Q: The target is a DNA-deoxyinosine glycosylase from Bacteroidales: MASVHKQSFPPIEDGHLEILILGSLPGDESIRRGQYYAHPRNRFWPLMAKLLGKPLPDDYAERTEMLLSAHIGLWDVAHSAIRKGSADIQICDEEPNDIRSLIERNPRLHTIAFNGKKAEAMFRKHFPEILAIRCLLMPSTSPANAGKTLDLLVKDWNRIFSL

The starting design is a 90-residue minibinder: NRILELLEMLIKALEKLEKKNKHYSKDIKELIKIIKEVIKSAKKGDYKKIEKLLRRMLRILKRVKDKDVFNIILLARRAIYKILDIAAKQ

Here is the predicted structure of the unmutated complex.
């Protein structure tokens, strides 16, 4: 697989976040469609709908509004990076997003949930000074995490609502 | 009141930090003054003054580089927003 320079999306946020969900970098299908977690087998959107007790919207704008209505935002830690193939393990040379500024813009933000270990590792590398916000490592919703069914993901991810 | 108790604890933490952190001594002194005024204003129900004090604190947040000062401001800001949220329900 050839190396590809990749760039993440703007954050989904409205100044009223209580929870921020961070991935490492968008996957190839997400980049092609311009949508977070667009791969058809990614469990992220079914997971969010189930956690919030709502039917999963078909429309992407309705999906993002579902999150914002629950005060949940989305971003990735990497603004840009080089990836060989599509796996998170192959990400290198990352330039981080300005997550500190997002924290400043969202004064009620109290929890960051990492969608997978790479996101957590990147966050700790680039933002070691951010200690006063609760950080939770969540099992990845990616189809590559074959050991976690949707029901198991729900059990783990429910912790983002526990204080 | 647990929110005000937290703010009192943050004042004490800032006082200890001021003794160790000459570079940020002026910002730490200002933060202590702000939080003391927030506590006093909360007891009087003067929420407009609390909003002004919060804006002063957030200006310091934007420029501060010291991780201990940064994290204390994050905790204080969350406590102050809880005060304002409770007031908005009344």
């Amino acid at each position: 697989m050839a190396s590809v320079h990749k760039q993440s999306f703007p954050p989904i946020e409205d100044g009223h976040l209580e929870i921020l969900i961070l991935g490492s970098l968008p996957g190839d299908e997400s980049i092609r469609r311009g949508q977070y977690y667009a791969h058809p087998r990614n469990r992220f959107w079914p997971l969010m709908a189930k956690l919030l007790g709502k039917p999963l919207p078909d429309d992407y704008a309705e999906r993002t509004e579902m999150l914002l209505s629950a005060h949940i935002g989305l971003w990735d830690v990497a603004h840009s990076a080089i990836r060989k193939g599509s796996a998170d393990i192959q990400i290198c040379d990352e330039e981080p997003n300005d997550i500190r500024s997002l924290i400043e813009r969202n004064p009620r933000l109290h929890t960051i949930a990492f969608n997978g270990k790479k996101a957590e590792a990147m966050f700790r590398k680039h933002f070691p000074e951010i200690l006063a916000i609760r950080c939770l490592l969540m099992p990845s919703t990616s189809p590559a995490n074959a050991g976690k069914t949707l029901d198991l993901l729900v059990k783990d991810w429910n912790r983002i609502f526990s204080l | 009141n647990r929110i005000l108790e937290l703010l009192e604890m943050l004042i004490k933490a800032l006082e200890k930090l001021e003794k160790k952190n000459k570079h940020y001594s002026k910002d730490i002194k200002e933060l202590i003054k702000i939080i003391k005024e927030v506590i006093k204003s909360a007891k009087k129900g003067d929420y407009k003054k609390i909003e002004k004090l919060l804006r002063r604190m957030l200006r310091i947040l934007k420029r501060v580089k010291d991780k201990d000062v940064f994290n204390i401001i994050l905790l204080a800001r969350r406590a102050i927003y809880k005060i304002l949220d409770i007031a908005a329900k009344q």

Where do they meet?

A: Mainly along the binder's fourth helix. It lies against a target helix carrying Arg100, Ile103 and Glu104, the following loop through His110, and a second stretch from Glu129 to Ile133. Every residue named here from 100 upward is the target's, and lower numbers are the binder's. All structures and outcomes are computed, with no experimental check.

Q: What does p.Arg2Lys + p.Arg55Glu do?

A: It scores above the starting design and becomes the parent. Position 2 in the first helix and position 55 in the third make no lasting target contact before or after. One mutation keeps a positive charge and the other reverses one, but the contacts do not explain the gain.

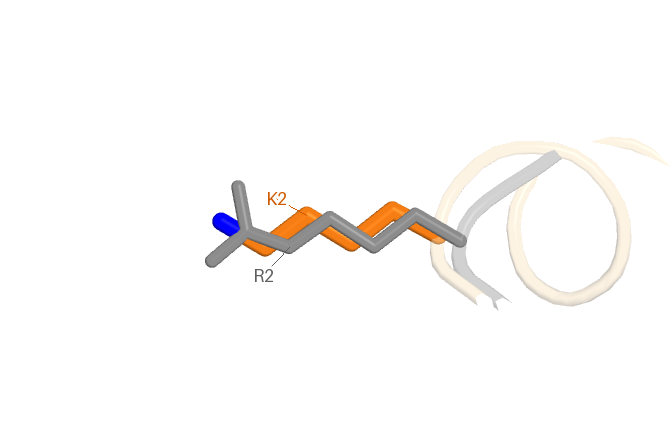
The site of p.Arg2Lys, with the old side chain gray and the new one orange; target residues, blue in close-ups, are too distant to appear. These views use one predicted model apiece and draw its polar contacts as dashes; the discussion ignores those that don't recur across predictions.

Q: And p.Met57Ile, in the third helix?

A: That is a predicted gain, and it is carried forward. Neither methionine nor isoleucine steadily touches the target. Elsewhere, binder Leu58 now rests against Pro107 and Arg77 gains a hydrogen bond to the Leu109 backbone, while Leu61 loses its backbone hydrogen bond to Arg100. The branched side chain may act indirectly, by adjusting how the helices sit.

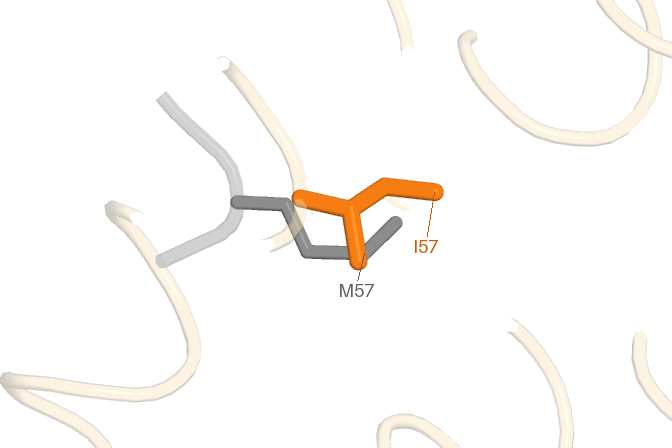
The site of p.Met57Ile, with no target residue near enough to draw.

Q: How does p.Arg78Tyr + p.Tyr81Asp fare?

A: It scores far below the parent and is set aside. In the parent's fourth helix, Arg78 lies against target His110, and Tyr81 against Pro107 and Arg108. The variant has no reliable placement. Aspartate probably cannot cover proline as an aromatic ring does, though either mutation could be responsible.

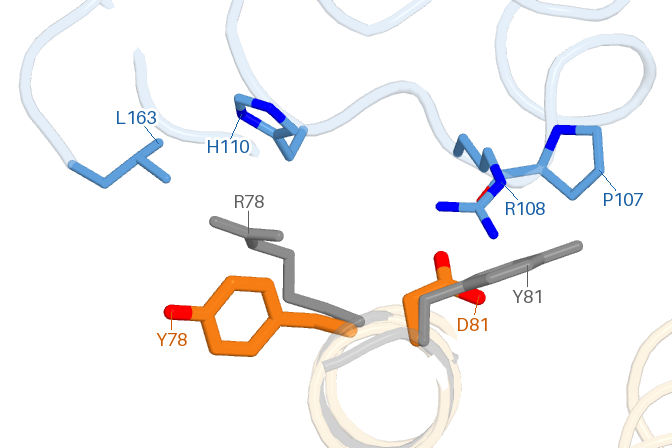
The p.Arg78Tyr + p.Tyr81Asp variant laid onto the parent's pose, beside target Pro107, Arg108, His110 and Leu163.

Q: What about p.Leu61Phe + p.Leu75Phe?

A: The pair is predicted to be strongly deleterious, so both leucines stay. Leu61 in the third helix touches target Glu104, and Leu75 in the fourth touches Ala132. With phenylalanines, no dependable complex emerges, perhaps because one or both rings are too bulky.

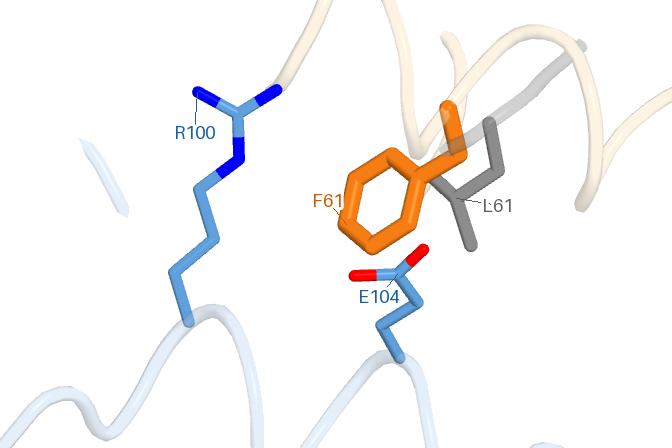
A view of p.Leu61Phe with target Arg100 and Glu104.

Q: What happens with p.Asn71Asp + p.Arg78Tyr?

A: A large predicted loss leaves the parent in place. Binder Asn71 hydrogen-bonds to the backbone of Glu129, Leu131 and Ala132, whereas the variant's position is uncertain. Aspartate lacks the amide's hydrogen-bond donor and brings negative charge near Glu129. That is a plausible cause, but the Arg78 contact with His110 is also at stake.

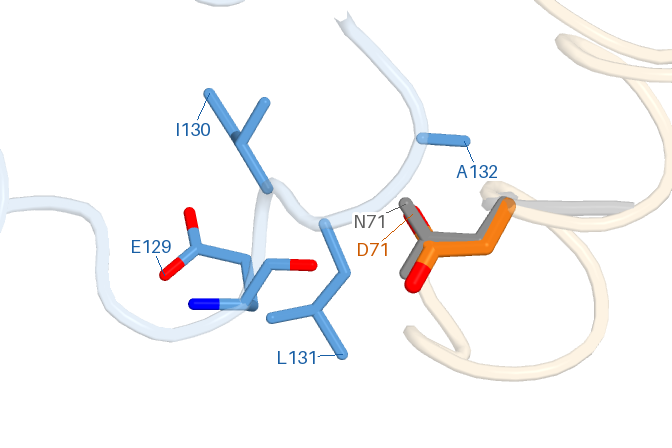
The p.Asn71Asp mutation overlaid on the parent's pose, with target Glu129, Ile130, Leu131 and Ala132.

Q: And p.Leu61Gly + p.Lys62Arg?

A: The modelled interface improves, making this the new parent. Gly61 only grazes target Glu104, where leucine rested against it, and Arg62 gives up lysine's faint contact there. Binder Phe70 now reaches Glu104 and Arg77 adds a hydrogen bond to the Asn106 backbone, although Leu74 loses touch with Ile133. Removing bulk may let the fourth helix settle differently, but the mutations' effects are not separated.

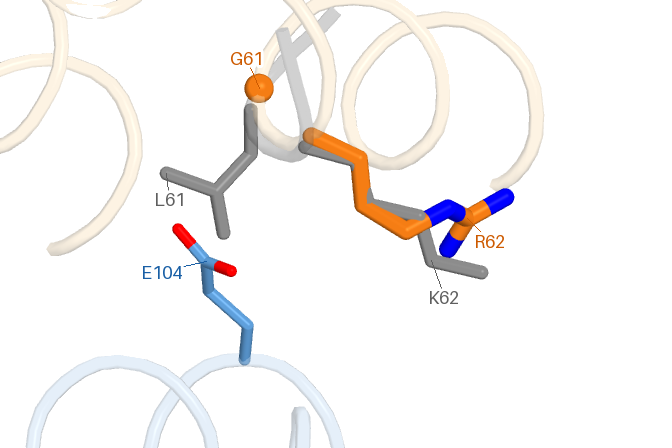
The p.Leu61Gly + p.Lys62Arg pair beside target Glu104.

Q: How about p.Phe70Gln + p.Arg77Phe?

A: It falls far below the parent and is dropped. The parent's Phe70 nestles among Arg100, Glu104 and Ile130, while Arg77 hydrogen-bonds to the backbone of Ile103, Asn106, Pro107 and Leu109. The variant cannot be placed with confidence. Glutamine offers less nonpolar surface, and a phenyl ring cannot donate those bonds, so both changes may hurt.

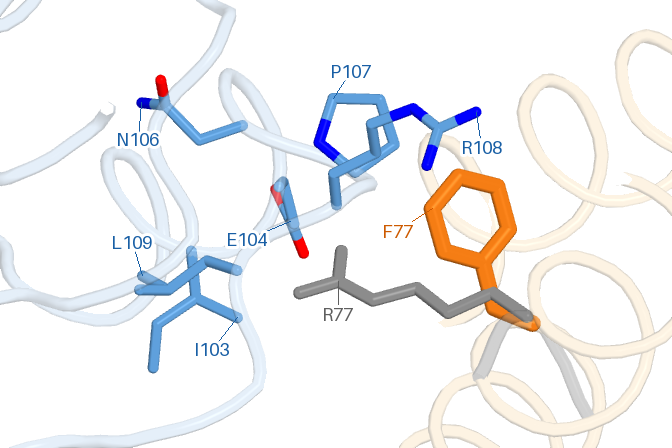
The p.Arg77Phe mutation laid onto the parent's pose, with target Ile103, Glu104 and Asn106 through Leu109.

Q: What comes of p.Leu75Phe + p.Asp85His?

A: The predicted loss is large, and the parent stands. Binder Leu75 meets Ala132, and Asp85 forms a salt bridge with Arg108 that histidine would not be expected to keep. No clear arrangement is found for the variant. Phe75 has now appeared in two poor variants, though never alone.

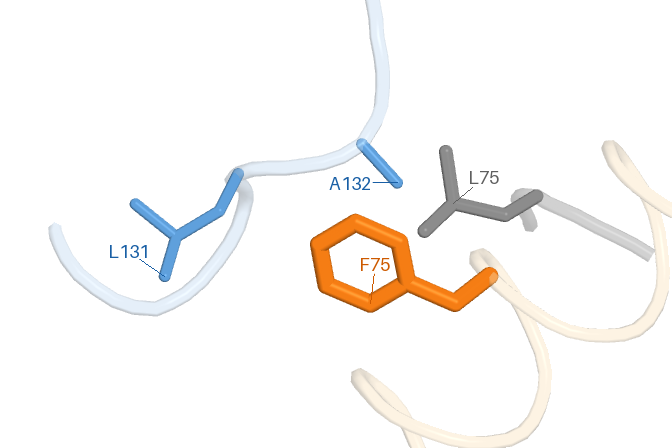
A view of p.Leu75Phe with target Leu131 and Ala132.

Q: What does p.Gly61Ala do?

A: It scores below the parent, so glycine stays. Alanine brushes Arg100 as well as Glu104, but binder Phe70 loses its contact with Ile130. Even an added methyl group seems to shift the fit, which is consistent with a preference for minimal bulk here.

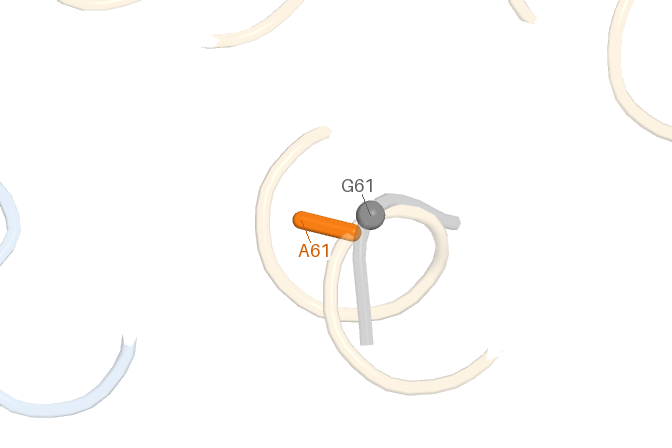
The site of p.Gly61Ala, with no target residue close enough to show.

Q: And p.Phe70Asn?

A: This is predicted to be strongly deleterious and is not kept. The ring that lay against Arg100, Glu104 and Ile130 is gone, and the binder has no convincing position. As a single mutation, it shows that Phe70 matters. A short polar amide probably cannot cover isoleucine and the aliphatic stems of the charged residues.

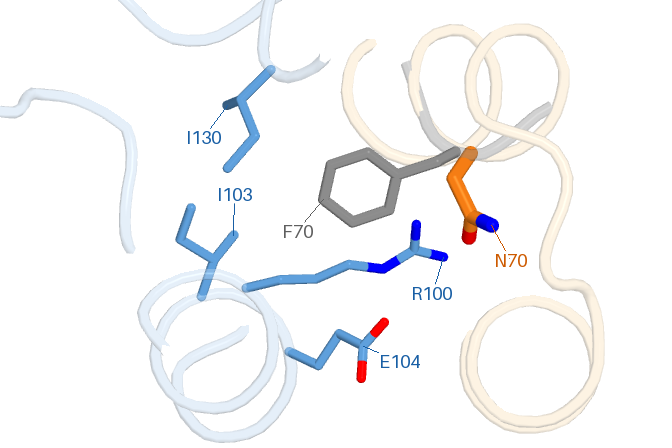
The p.Phe70Asn variant overlaid on the parent's pose, with target Arg100, Ile103, Glu104 and Ile130.

Q: How does p.Phe70Trp + p.Leu75His compare?

A: The modelled interface deteriorates sharply, and the parent is retained. Trp70 still meets Arg100 and Ile130, adds Ile103 and hydrogen-bonds to Glu104. His75 keeps the contact with Ala132, and Leu74 regains Ile133. These contacts do not account for the loss, and they show that touching more of the target need not help.

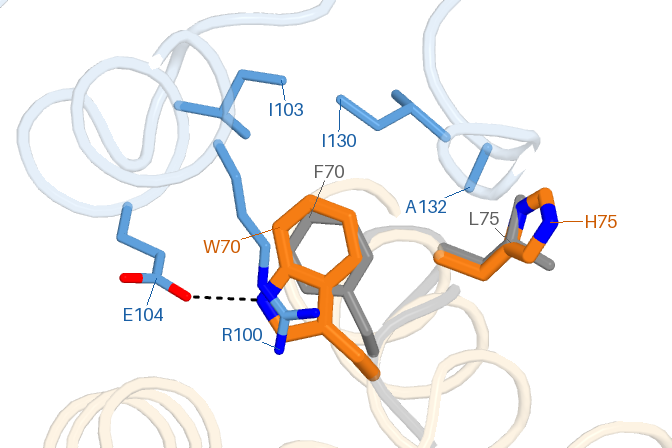
The p.Phe70Trp + p.Leu75His pair with target Arg100, Ile103, Glu104, Ile130 and Ala132.

Q: What about p.Arg77Gly + p.Asp85Tyr?

A: It scores far below the parent and is discarded. Glycine has no side chain to replace arginine's bonds to the target backbone, and may also loosen the helix. Tyrosine lacks the charge that paired with Arg108. Either could explain why no reliable complex is predicted.

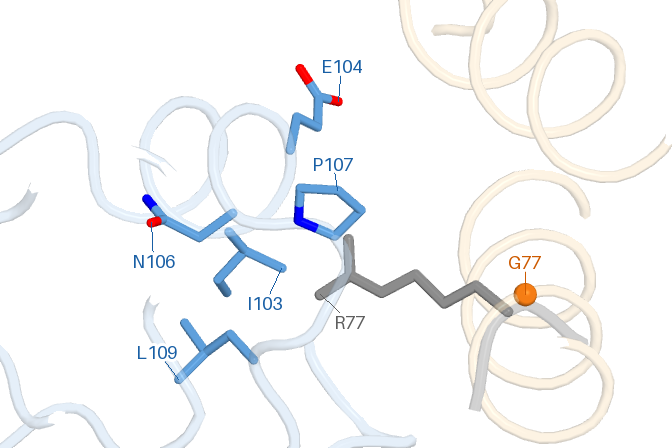
The p.Arg77Gly mutation laid onto the parent's pose, with target Ile103, Glu104, Asn106, Pro107 and Leu109.

Q: And p.Leu74Val + p.Arg77Leu?

A: That brings a large predicted loss, so neither is kept. Valine shortens the side chain that touched Ala132, and the variant's placement is unresolved. Leucine might mimic arginine's nonpolar contact with Ile103 and Pro107, but not its hydrogen bonds. Each Arg77 replacement so far removes those donors, though always alongside another mutation.

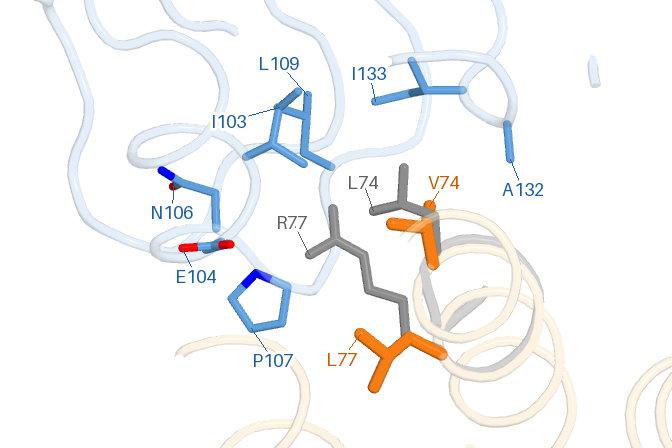
The p.Leu74Val + p.Arg77Leu variant overlaid on the parent's pose, with target residues including Ile103, Pro107, Ala132 and Ile133.

Q: What is the result of p.Glu55Arg + p.Phe70Asn?

A: It is predicted to be highly deleterious, and the parent remains. Binder Glu55 has no lasting target contact, while Phe70 sits in the interface. Asn70 alone already leaves the binder without a trustworthy position, and restoring Arg55 does not rescue it.

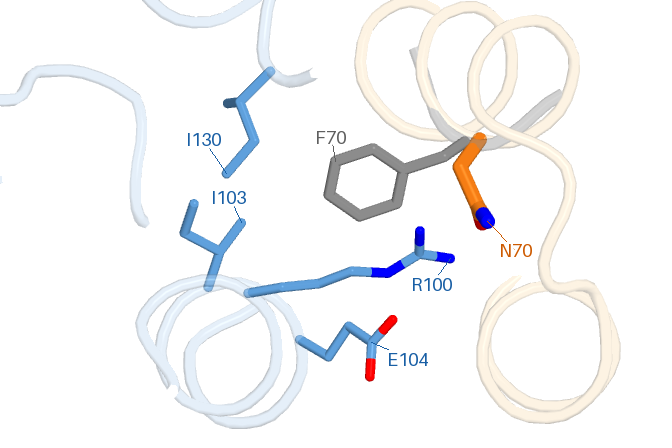
The p.Phe70Asn mutation in this variant, laid onto the parent's pose beside target Arg100, Ile103, Glu104 and Ile130.

Q: How does p.Leu74Val + p.Tyr81His fare?

A: The modelled interface deteriorates greatly, so the variant is dropped. Val74 keeps Ala132 and adds Ile133, and His81 meets Pro107 and Arg108 as tyrosine did. Binder Lys65 gains a backbone hydrogen bond to Arg100, and Phe70 reaches Ile103. The smaller side chains may fit less snugly, but the contacts leave the loss unexplained.

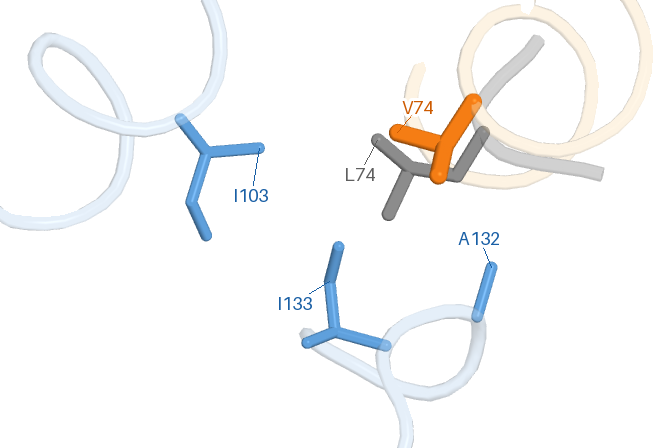
A view of p.Leu74Val with target Ile103, Ala132 and Ile133.

Q: And p.Leu74His + p.Tyr81Phe?

A: It scores far below the parent, which is kept. The variant has no well-defined position. Histidine puts a polar ring where leucine met Ala132, and phenylalanine removes the hydroxyl from the ring beside Pro107 and Arg108. The first looks more disruptive, but neither is isolated.

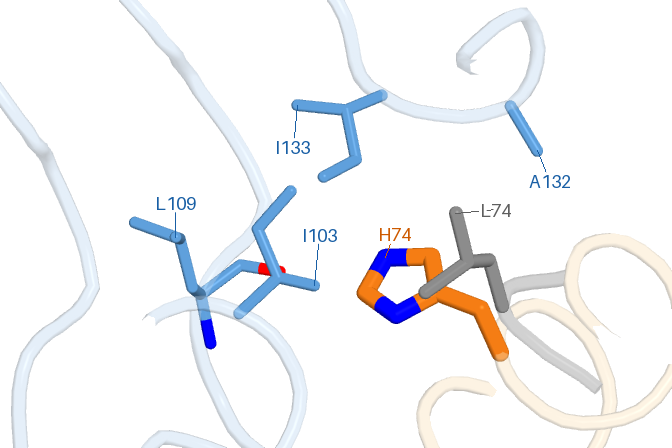
A view of p.Leu74His with target Ile103, Leu109, Ala132 and Ile133.

Q: Which design is best overall?

A: The one carrying p.Arg2Lys + p.Arg55Glu + p.Met57Ile + p.Leu61Gly + p.Lys62Arg. It scores far above the start, and its interface is predicted with confidence.

Its sequence is: NKILELLEMLIKALEKLEKKNKHYSKDIKELIKIIKEVIKSAKKGDYKKIEKLLERILRIGRRVKDKDVFNIILLARRAIYKILDIAAKQ

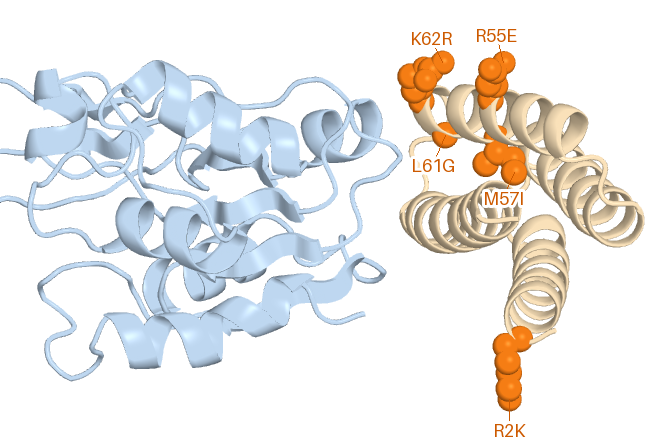
The whole final complex, with the target pale blue, the binder pale orange and side chains that differ from the start as orange spheres.

Q: What does this target want from a binder?

A: The predictions favor a helix that combines nonpolar contact with hydrogen bonds to the target's backbone. Phenylalanine at binder position 70, against Arg100, Glu104 and Ile130, has the most direct support. Paired mutations suggest keeping the donors Asn71 and Arg77 for the target's loops, and leucines at 74 and 75 against Ala132. They also point to Arg78 beside His110, Tyr81 over Pro107, and an acidic residue at 85 opposite Arg108.

The predicted gains come from outside that helix, with isoleucine favored at 57 and glycine at 61. The changes to avoid appear to be added bulk at 61, rings at 75, small polar residues at 70, and loss of the donors at 71 or 77.